The target was a bacteriophage protein, with this sequence: MEDPLVADFPFNIALGRAVEFYWRVKNGDPANSALLVVALAASGVESDAVLRDKVSLADVVLGNTNEATNAGYSRKVLLAADLALYEPDYDNDRVDIDIPDQTWTAVQATGGAWSKLLVCYRPAPSSTDAQIIPISAHDFGITPDGSDVVAQINSLGFYRAAPA

The site of interest was a helix and the loops around it, and the starting binder was a miniprotein of 92 residues: MSEEEFNELLNIVKTGNLDEVKSALEDYLKNKSDEIFKKDPDSTSFKYDGYFFRYSIFLGGKYLSFYAQKDDKSVILFYDLKKGKPLLIEYR

This is the structural model for those sequences.
């Protein structure tokens, strides 16, 4: 019997800003901003209710929640050139965003399982974790085993996850 | 927020330039807000009677990002201030 999956959620600090952050990175306002993809370790991970109120990446990993440490893992940095340009659809009041699939090569088992991926906004290359804004969290329960890890993240899961 | 109240706020957003939009939103909300706070210097957040509002104006005043929520209902608006047209309206 499969339990219901925990839904993706937006961080309260970033409510309604996912499209804005995507457009800021794509358009260089400010210059050299980025979206990040950050993996969280399963060990110690705090509940969605606790996490959604965190105000920075530093805040997310300050308590019992930890960033993944497996060899082969590092944060993904998505710059303007890594993001598709989506044209506004003024006739249907739409603009779509999407984050391309992310691949980590040869992620080693040492370091343990992952539980979530975060999408974050990094205002500048020099940003500290205290300056990085978490946008959304996505359930991503996997146990690295030395093979490649591929994550598919789309715009609907990017910022609309909430408990049912 | 009632649909009528939300439509009033949306009409304020649709009728003005950058400074007028910001001023109109703040005037509309200032006596209704339980709490006014900012966590980001380029955005403004309000809380009123279970409503949560956030907006920011960016790319040199070209775009507005607006968010409103009460209970489990919300709306996201991404608006082209130069053209006076919404780019995204999403109800949840």
């Amino acid at each position: 019997m499969e339990d219901p999956l925990v839904a993706d959620f937006p961080f309260n600090i970033a409510l309604g800003r996912a499209v804005e952050f995507y457009w800021r990175v794509k358009n260089g306002d400010p210059a050299n901003s980025a979206l990040l993809v950050v993996a969280l370790a399963a060990s110690g991970v705090e509940s969605d209710a606790v996490l959604r109120d965190k105000v920075s990446l530093a805040d997310v990993v300050l308590g019992n929640t930890n960033e993944a440490t497996n060899a082969g893992y590092s944060r993904k940095v998505l710059l303007a050139a890594d993001l598709a340009l989506y044209e506004p659809d003024y006739d249907n009041d739409r603009v779509d965003i999407d984050i391309p699939d992310q691949t980590w090569t040869a992620v080693q088992a040492t370091g343990g399982a992952w539980s979530k991926l975060l999408v974050c906004y990094r205002p500048a290359p020099s940003s500290t974790d205290a300056q990085i804004i978490p946008i959304s969290a996505h359930d991503f329960g996997i146990t690295p085993d030395g093979s490649d890890v591929v994550a598919q993240i789309n715009s609907l899961g990017f910022y609309r996850a909430a408990p049912a | 927020m009632s649909e009528e109240e939300f439509n009033e706020l949306l009409n304020i957003v649709k009728t003005g330039n950058l400074d007028e939009v910001k001023s109109a939103l703040e005037d509309y909300l200032k006596n209704k807000s339980d709490e006014i706070f900012k966590k980001d210097p380029d955005s403004t957040s309000f809380k009123y009677d279970g409503y949560f509002f956030r907006y920011s104006i960016f790319l040199g005043g070209k775009y507005l990002s607006f968010y409103a929520q009460k209970d489990d209902k919300s709306v996201i608006l991404f608006y082209d201030l130069k053209k006076g047209k919404p780019l995204l309206i999403e109800y949840r």

Along that target helix, the charged Arg17, Glu20 and Arg24 sat beside the hydrophobic Val19 and Trp23, and a nearby loop carried Tyr90, Asp93, Arg94 and Val95. Every structure and every verdict on binding here came from computation, not from experiment. Each round made a few swaps in the best binder so far, which we will call the reference.

Round one combined Phe78Lys, in strand 5, with Lys83Ala, in a loop. The predicted effect on binding was unfavorable. Neither the starting design nor the variant could be placed reliably on the target, so no contacts explained the drop. Both swaps were discarded.

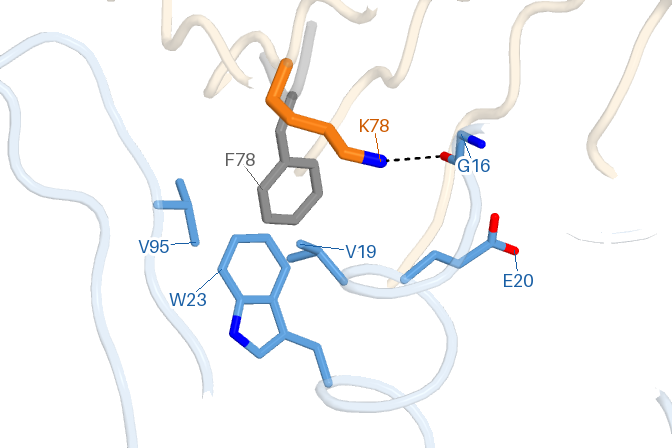
Phe78Lys is shown with the old side chain in gray, the new one in orange, and target residues including Val19, Trp23 and Val95 in blue. The close-ups each come from a single predicted structure, whose polar contacts are dashed; the discussion ignores those that don't recur across predictions.

Round two brought Ser65Ile in strand 4, Ile76Val in strand 5 and Lys83Pro in a loop. These were worth a look because, together, they left predicted binding about where it was. The binder still had no well-defined position on the target, and the starting design remained the reference.

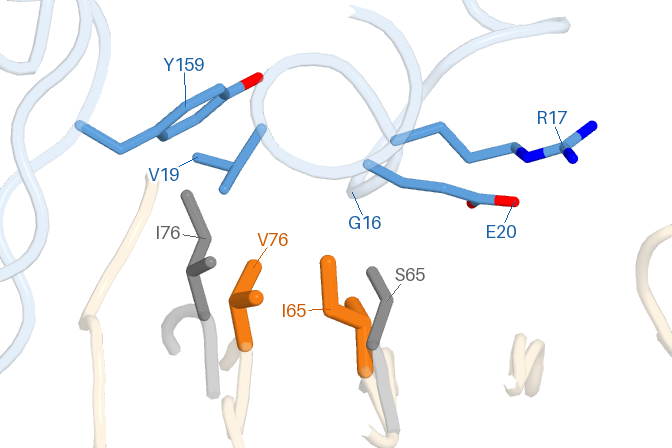
Ser65Ile and Ile76Val are shown with target residues including Gly16, Glu20 and Tyr159.

In round three, the variant with Gly60Ser in a loop and Ile76Ala in strand 5 had an estimated affinity close to that of the reference. The new serine just grazed the target's Asp29, and the alanine its Gly16. Such glancing contacts from small side chains probably offered little, and neither swap was kept.

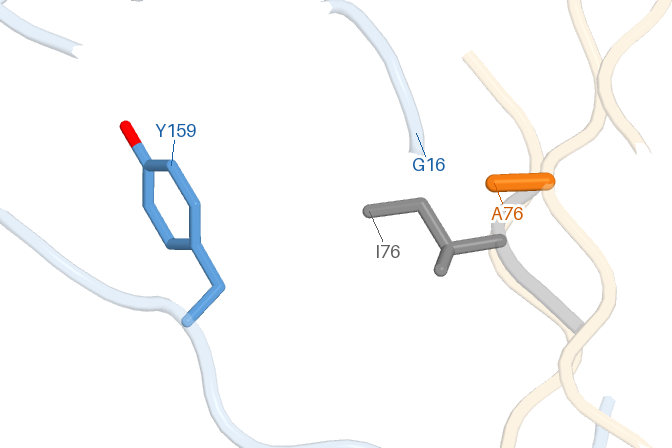
Ile76Ala is shown with the target's Gly16 and Tyr159.

Round four's Ser56Pro, Phe78Tyr and Arg92Gln, in strands 3, 5 and 6, appeared to impair modelled binding. There was no dependable complex to inspect before or after. Proline lacks a backbone NH and generally suits strands poorly, which may have contributed. The reference stood.

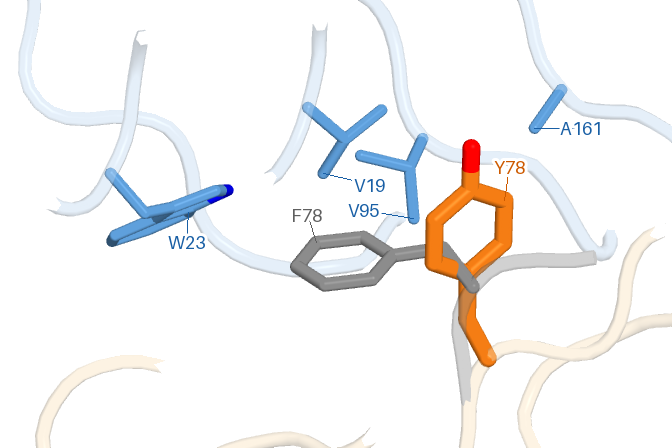
Phe78Tyr is shown with the target's Val19, Trp23, Val95 and Ala161.

Round five paired Asp42Tyr, in a loop, with Leu88Glu, in strand 6. The predicted effect on binding was essentially none. The tyrosine lay against the target's Arg24, Pro30 and Tyr121, while the glutamate only brushed its Asp93 and Tyr159. The new aromatic packing came with no net gain, and the pair was set aside.

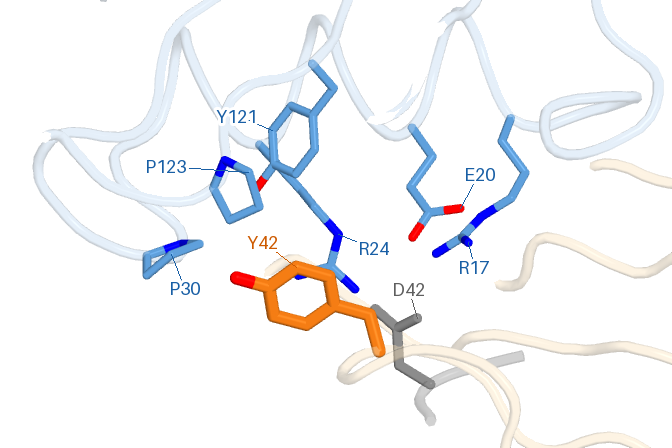
Asp42Tyr is shown with target residues including Arg24, Pro30 and Tyr121.

Round six made Ser56Tyr and Phe58Glu in strand 3, with Leu88Tyr in strand 6. The set deserved a look because it weakened predicted binding. It added two bulky rings and traded another for a charge, but without a trustworthy placement on the target, the cause stayed open. Nothing was carried forward.

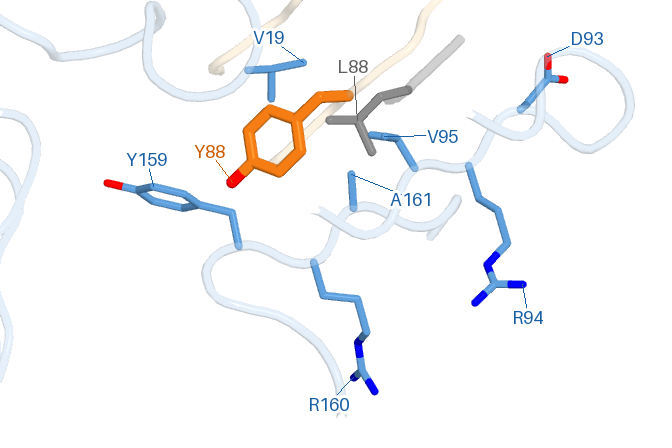
Leu88Tyr is shown with target residues including Val19, Arg94 and Tyr159.

In round seven, the variant with Phe52Glu in strand 3 and Asp80Thr in strand 5 was estimated to bind less tightly than the reference. Putting a charge in place of a hydrophobic ring can be costly, though again there were no reliable contacts to consult. The starting design stayed on.

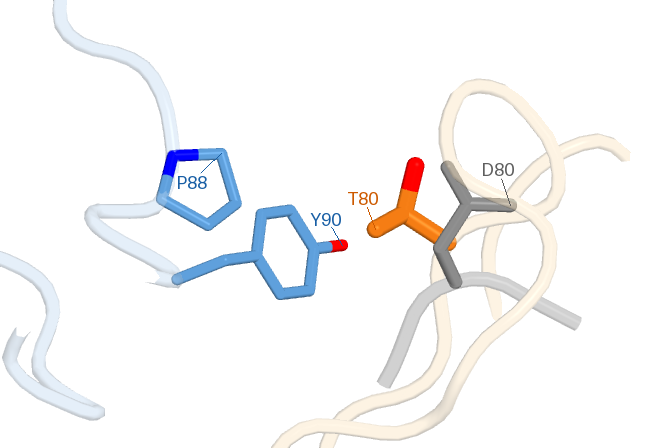
Asp80Thr is shown with the target's Pro88 and Tyr90.

Round eight's Pro86Ile and Ile89Tyr, both in strand 6, appeared to improve predicted binding. The binder now took up a defined position, yet its Ile86 only skimmed the target's Asp93, and its Tyr89 made no lasting contact, so direct contacts explained little. One possibility was that removing proline let the strand adopt a more regular shape beside the target's loop, although the two swaps were never separated. Both entered the new reference.

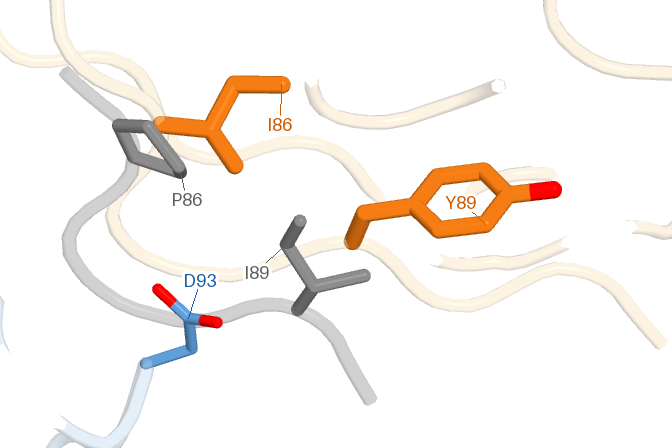
Pro86Ile and Ile89Tyr are shown with the target's Asp93.

Round nine combined Arg54Asn and Ile57Ala in strand 3 with Lys85Phe in strand 6. The prediction for binding was unfavorable. In the reference, Arg54 had hydrogen-bonded to the backbone of the target's Leu15 and rested against its Arg17, despite their like charges. The binder's Ile57 had lightly touched target Arg24, and its Lys85 had leaned on target Tyr90.

The variant lost its defined position and was dropped. Asparagine may have been too short to reach that backbone, but either companion swap could also have mattered.

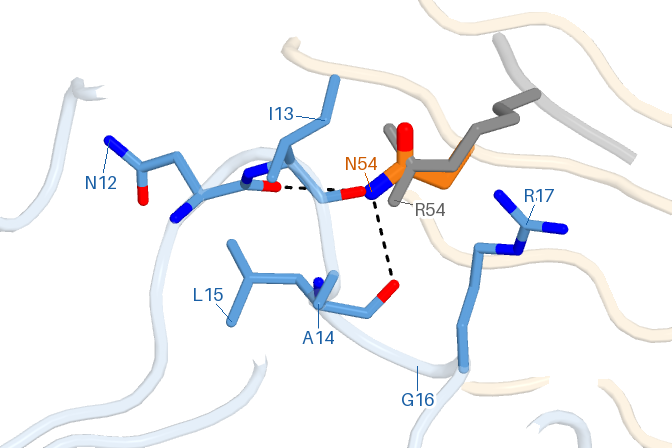
Arg54Asn is shown with the target's stretch from Asn12 to Arg17.

Round ten's Lys22Leu, in helix 2, and Phe58Met, in strand 3, merited a look because they sharply impaired predicted binding. The lysine had formed a salt bridge with the target's Asp93, and the phenylalanine had covered its Glu20, Trp23 and Arg24. Afterward, no convincing complex emerged. Leucine cannot pair with a charge, and flexible methionine lacks a ring's broad face, so either loss could have hurt. The reference was unchanged.

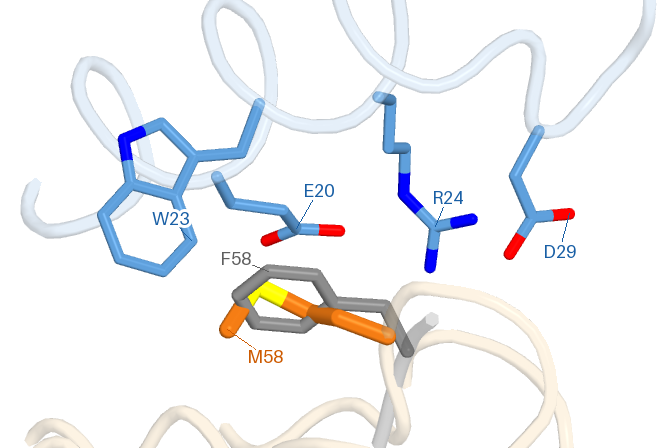
Phe58Met is shown with the target's Glu20, Trp23, Arg24 and Asp29.

In round eleven, the variant with Ser56Gly, Lys62Arg and Ile76Ser, in strands 3, 4 and 5, had a lower estimated affinity than the reference. The binder's Ser56 had hydrogen-bonded to target Glu20, its Ile76 had sat against target Gly16, and its Lys62 had no regular partner. The variant could no longer be placed with certainty, perhaps because it gave up both a hydroxyl and a hydrophobic contact. It was not kept.

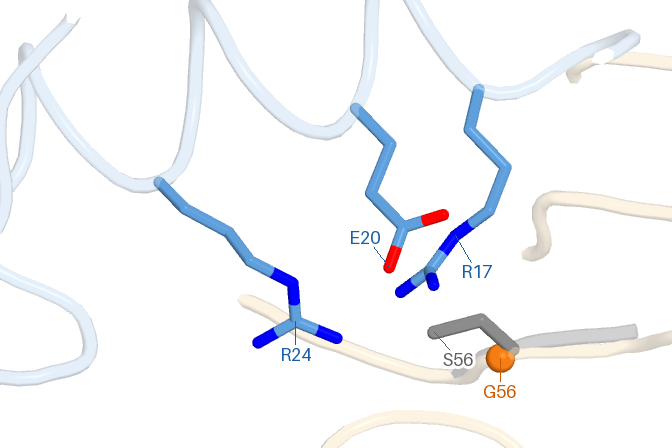
Ser56Gly is shown with the target's Arg17, Glu20 and Arg24.

Round twelve made Ala24Val and Leu29Ser in helix 2, with Lys85Arg in strand 6, and together they appeared to improve modelled binding greatly. Neither helix position had a consistent target contact before or after, and the arginine lay on the target's Tyr90, as the lysine had. Elsewhere, the binder's Pro41 gained a backbone hydrogen bond to target Arg17 and contact with target Ile133, while the binder's Lys22 lost its salt bridge to target Asp93.

Arginine's flat guanidinium group may have suited the tyrosine ring better, or the helix swaps may have adjusted how the binder sat. No single swap could take the credit, but the salt bridge seemed dispensable. All three were carried into the new reference.

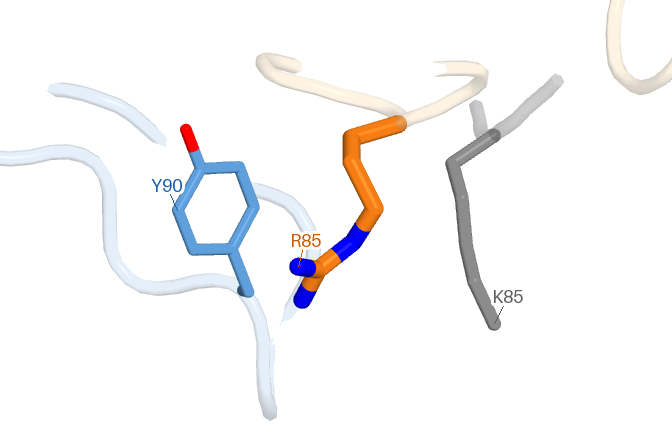
Lys85Arg is shown with the target's Tyr90.

Round thirteen brought Asn17Asp and Lys39Phe in loops, with Lys30Leu in helix 2. The computed effect on binding was negligible. Binder positions 17 and 30 still had no stable target partner, while the phenylalanine settled onto the target's Ile13, which the lysine had scarcely reached.

The binder's Asp40 gained a salt bridge to target Arg17 and contact with target Ile133, as its Pro41 let go of both residues. Meanwhile, its Tyr67 left target Gly16, and its Arg54 came near the like charge of target Arg17. Gains and losses plausibly cancelled, and the reference stayed.

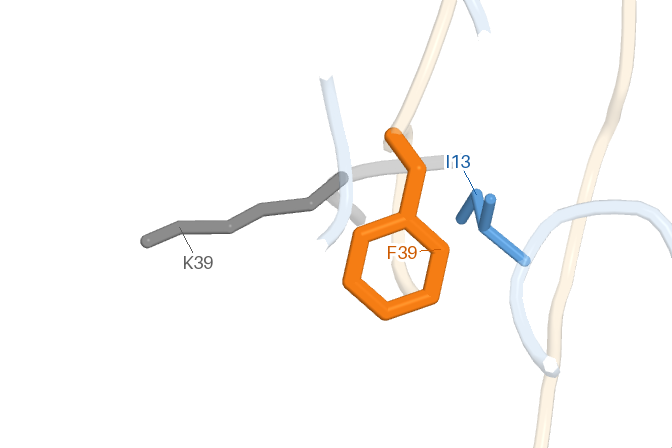
Lys39Phe is shown with the target's Ile13.

Round fourteen's Phe58Tyr, in strand 3, and Ser65Thr, in strand 4, were worth a look because they severely weakened predicted binding. The tyrosine kept the ring's contacts with the target's Glu20 and Arg24. The serine, however, had nestled against that glutamate and hydrogen-bonded to it, whereas threonine merely grazed it and target Gly16.

The binder's Ser56 also lost its bond to target Arg24, and its Ile86 and Leu87 came off target Asp93 and Trp23, although its Ile76 gained contact with target Tyr159. This patch seemed to have little room for even small additions, and both swaps were rejected.

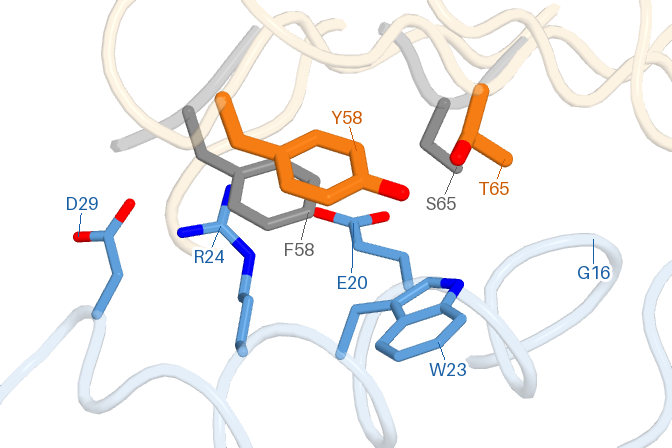
Phe58Tyr and Ser65Thr are shown with target residues including Gly16, Glu20 and Arg24.

In round fifteen, the variant with Ser56Tyr in strand 3 and Leu88Tyr in strand 6 had an estimated affinity far below that of the reference. The serine had hydrogen-bonded to the target's Glu20 and Arg24, and the leucine had fitted against its Val19 and Arg94. With two tyrosines there, the binder found no reliable position, suggesting that one or both rings were too large. Neither was retained.

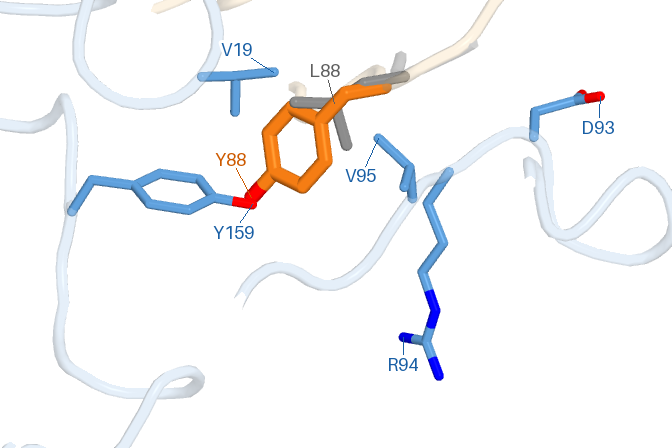
Leu88Tyr is shown with target residues including Val19, Asp93 and Arg94.

Round sixteen's Leu59Lys, in a loop, and Ser65His, in strand 4, appeared to impair computed binding badly. The lysine preserved the leucine's contact with target Asn27 and its backbone bond to target Asp29, but no longer packed against that aspartate. The histidine still hydrogen-bonded to target Glu20, and added a bond to the backbone of target Gly16 and contact with target Arg17.

Elsewhere, the binder's Pro41 lost its hold on target Arg17 and Ile133, and its Arg54 lost the bond to target Leu15 while nearing the positive charge of target Arg17. The larger histidine may have unsettled its neighbors, at a cost that new contacts from binder Asp80 and Lys83 to target Tyr90 did not repay. The reference held.

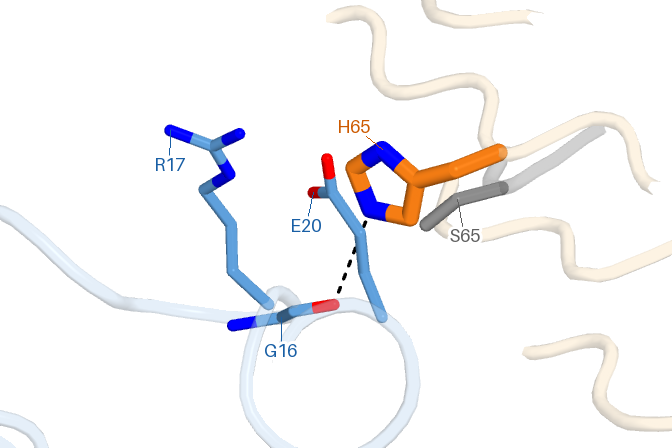
Ser65His is shown with the target's Gly16, Arg17 and Glu20.

Round seventeen paired Arg54Phe in strand 3 with Leu88Val in strand 6. The predicted effect on binding was strongly unfavorable. Phenylalanine still lay against the target's Arg17, but could not replace arginine's hydrogen bonds to the backbone of target Asn12 and Leu15. The shorter valine met target Ala161 instead of Val19 and Arg94.

The whole binder shifted, losing its Pro41 contacts and the bond from its Ser65 to target Glu20. Its Asp42 gained a salt bridge with target Arg24 and its Phe78 reached target Val95, apparently too little compensation. The swaps were discarded.

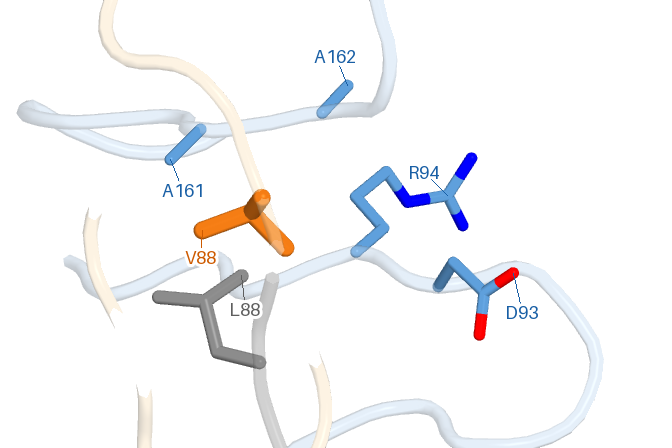
Leu88Val is shown with the target's Asp93, Arg94, Ala161 and Ala162, with the old binder laid onto the new pose.

Round eighteen's Leu59Gly, in a loop, and Ile86Ser, in strand 6, deserved a look because they greatly reduced predicted binding. Glycine kept the backbone bond to target Asp29 but gave up the leucine's packing against that residue and target Asn27. Serine hydrogen-bonded to target Asp93, where isoleucine had rested against it.

The binder's Ser56 lost its bond to target Arg24 and its Leu88 left target Val19, while its Ser65 gained a bond to the backbone of target Gly16 and its Asp80 and Lys83 reached target Tyr90. The added hydrogen bonds seemingly did not make up for the lost packing, and the swaps were dropped.

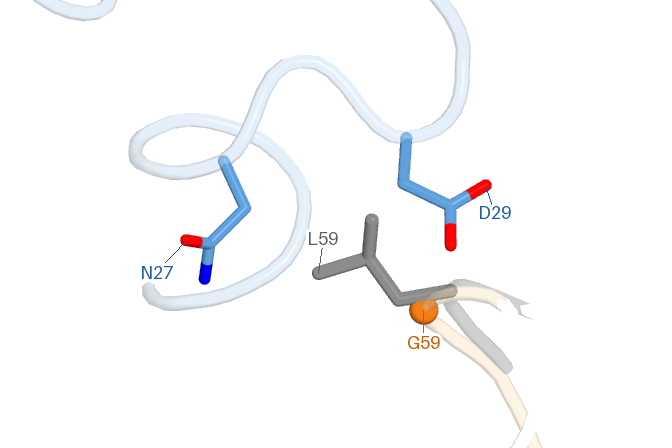
Leu59Gly is shown with the target's Asn27 and Asp29.

The best design overall was therefore the one from round twelve, carrying Ala24Val, Leu29Ser, Lys85Arg, Pro86Ile and Ile89Tyr. It had a confidently modelled interface and was predicted to bind far better than the start. Its sequence was: MSEEEFNELLNIVKTGNLDEVKSVLEDYSKNKSDEIFKKDPDSTSFKYDGYFFRYSIFLGGKYLSFYAQKDDKSVILFYDLKKGRILLYEYR

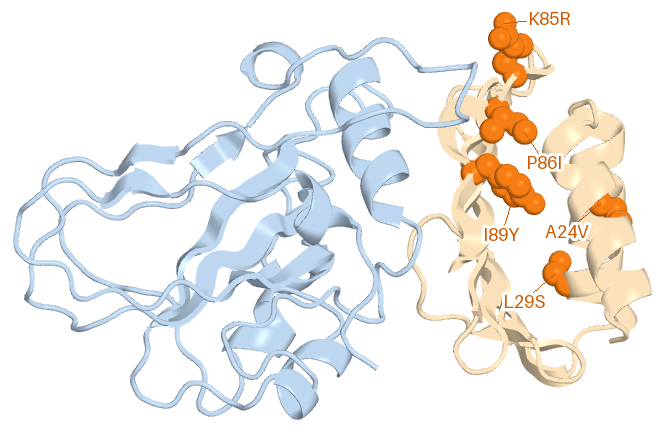
The final complex is shown with the target in pale blue, the binder in pale orange, and the side chains that differ from the start as orange spheres.

So what did this target want from a binder? The predictions favored a strand paired with the target's loop, backbone to backbone, with binder Leu87 bonded to target Arg94 and Val95, and binder Tyr89 to target Asp93. Along that strand, the preferred design had arginine at 85 against target Tyr90, isoleucine at 86, and leucine at 88 against target Val19 and Arg94. The binder's Tyr63, Phe78 and Leu87 gave hydrophobic cover to target Trp23, and its Tyr67 lay over target Leu15 and Gly16.

Facing the target's Glu20 and Arg24, the predictions favored small hydrogen-bonding serines at binder positions 56 and 65, beside a phenylalanine at 58. At the edges, they favored a long hydrogen-bond donor, Arg54, reaching the target's backbone, a leucine at 59 against target Asn27 and Asp29, and a binder loop touching target Arg17 and Ile133.

Once that interface had formed, the predictions went against designs that enlarged those serines, replaced binder Arg54 or Phe58, resized its Leu88, or gave up hydrophobic side chains at 59 and 86. Because swaps always came in groups, each of these preferences remained an inference, but new polar contacts repeatedly failed to rescue predicted binding when the existing fit was disturbed.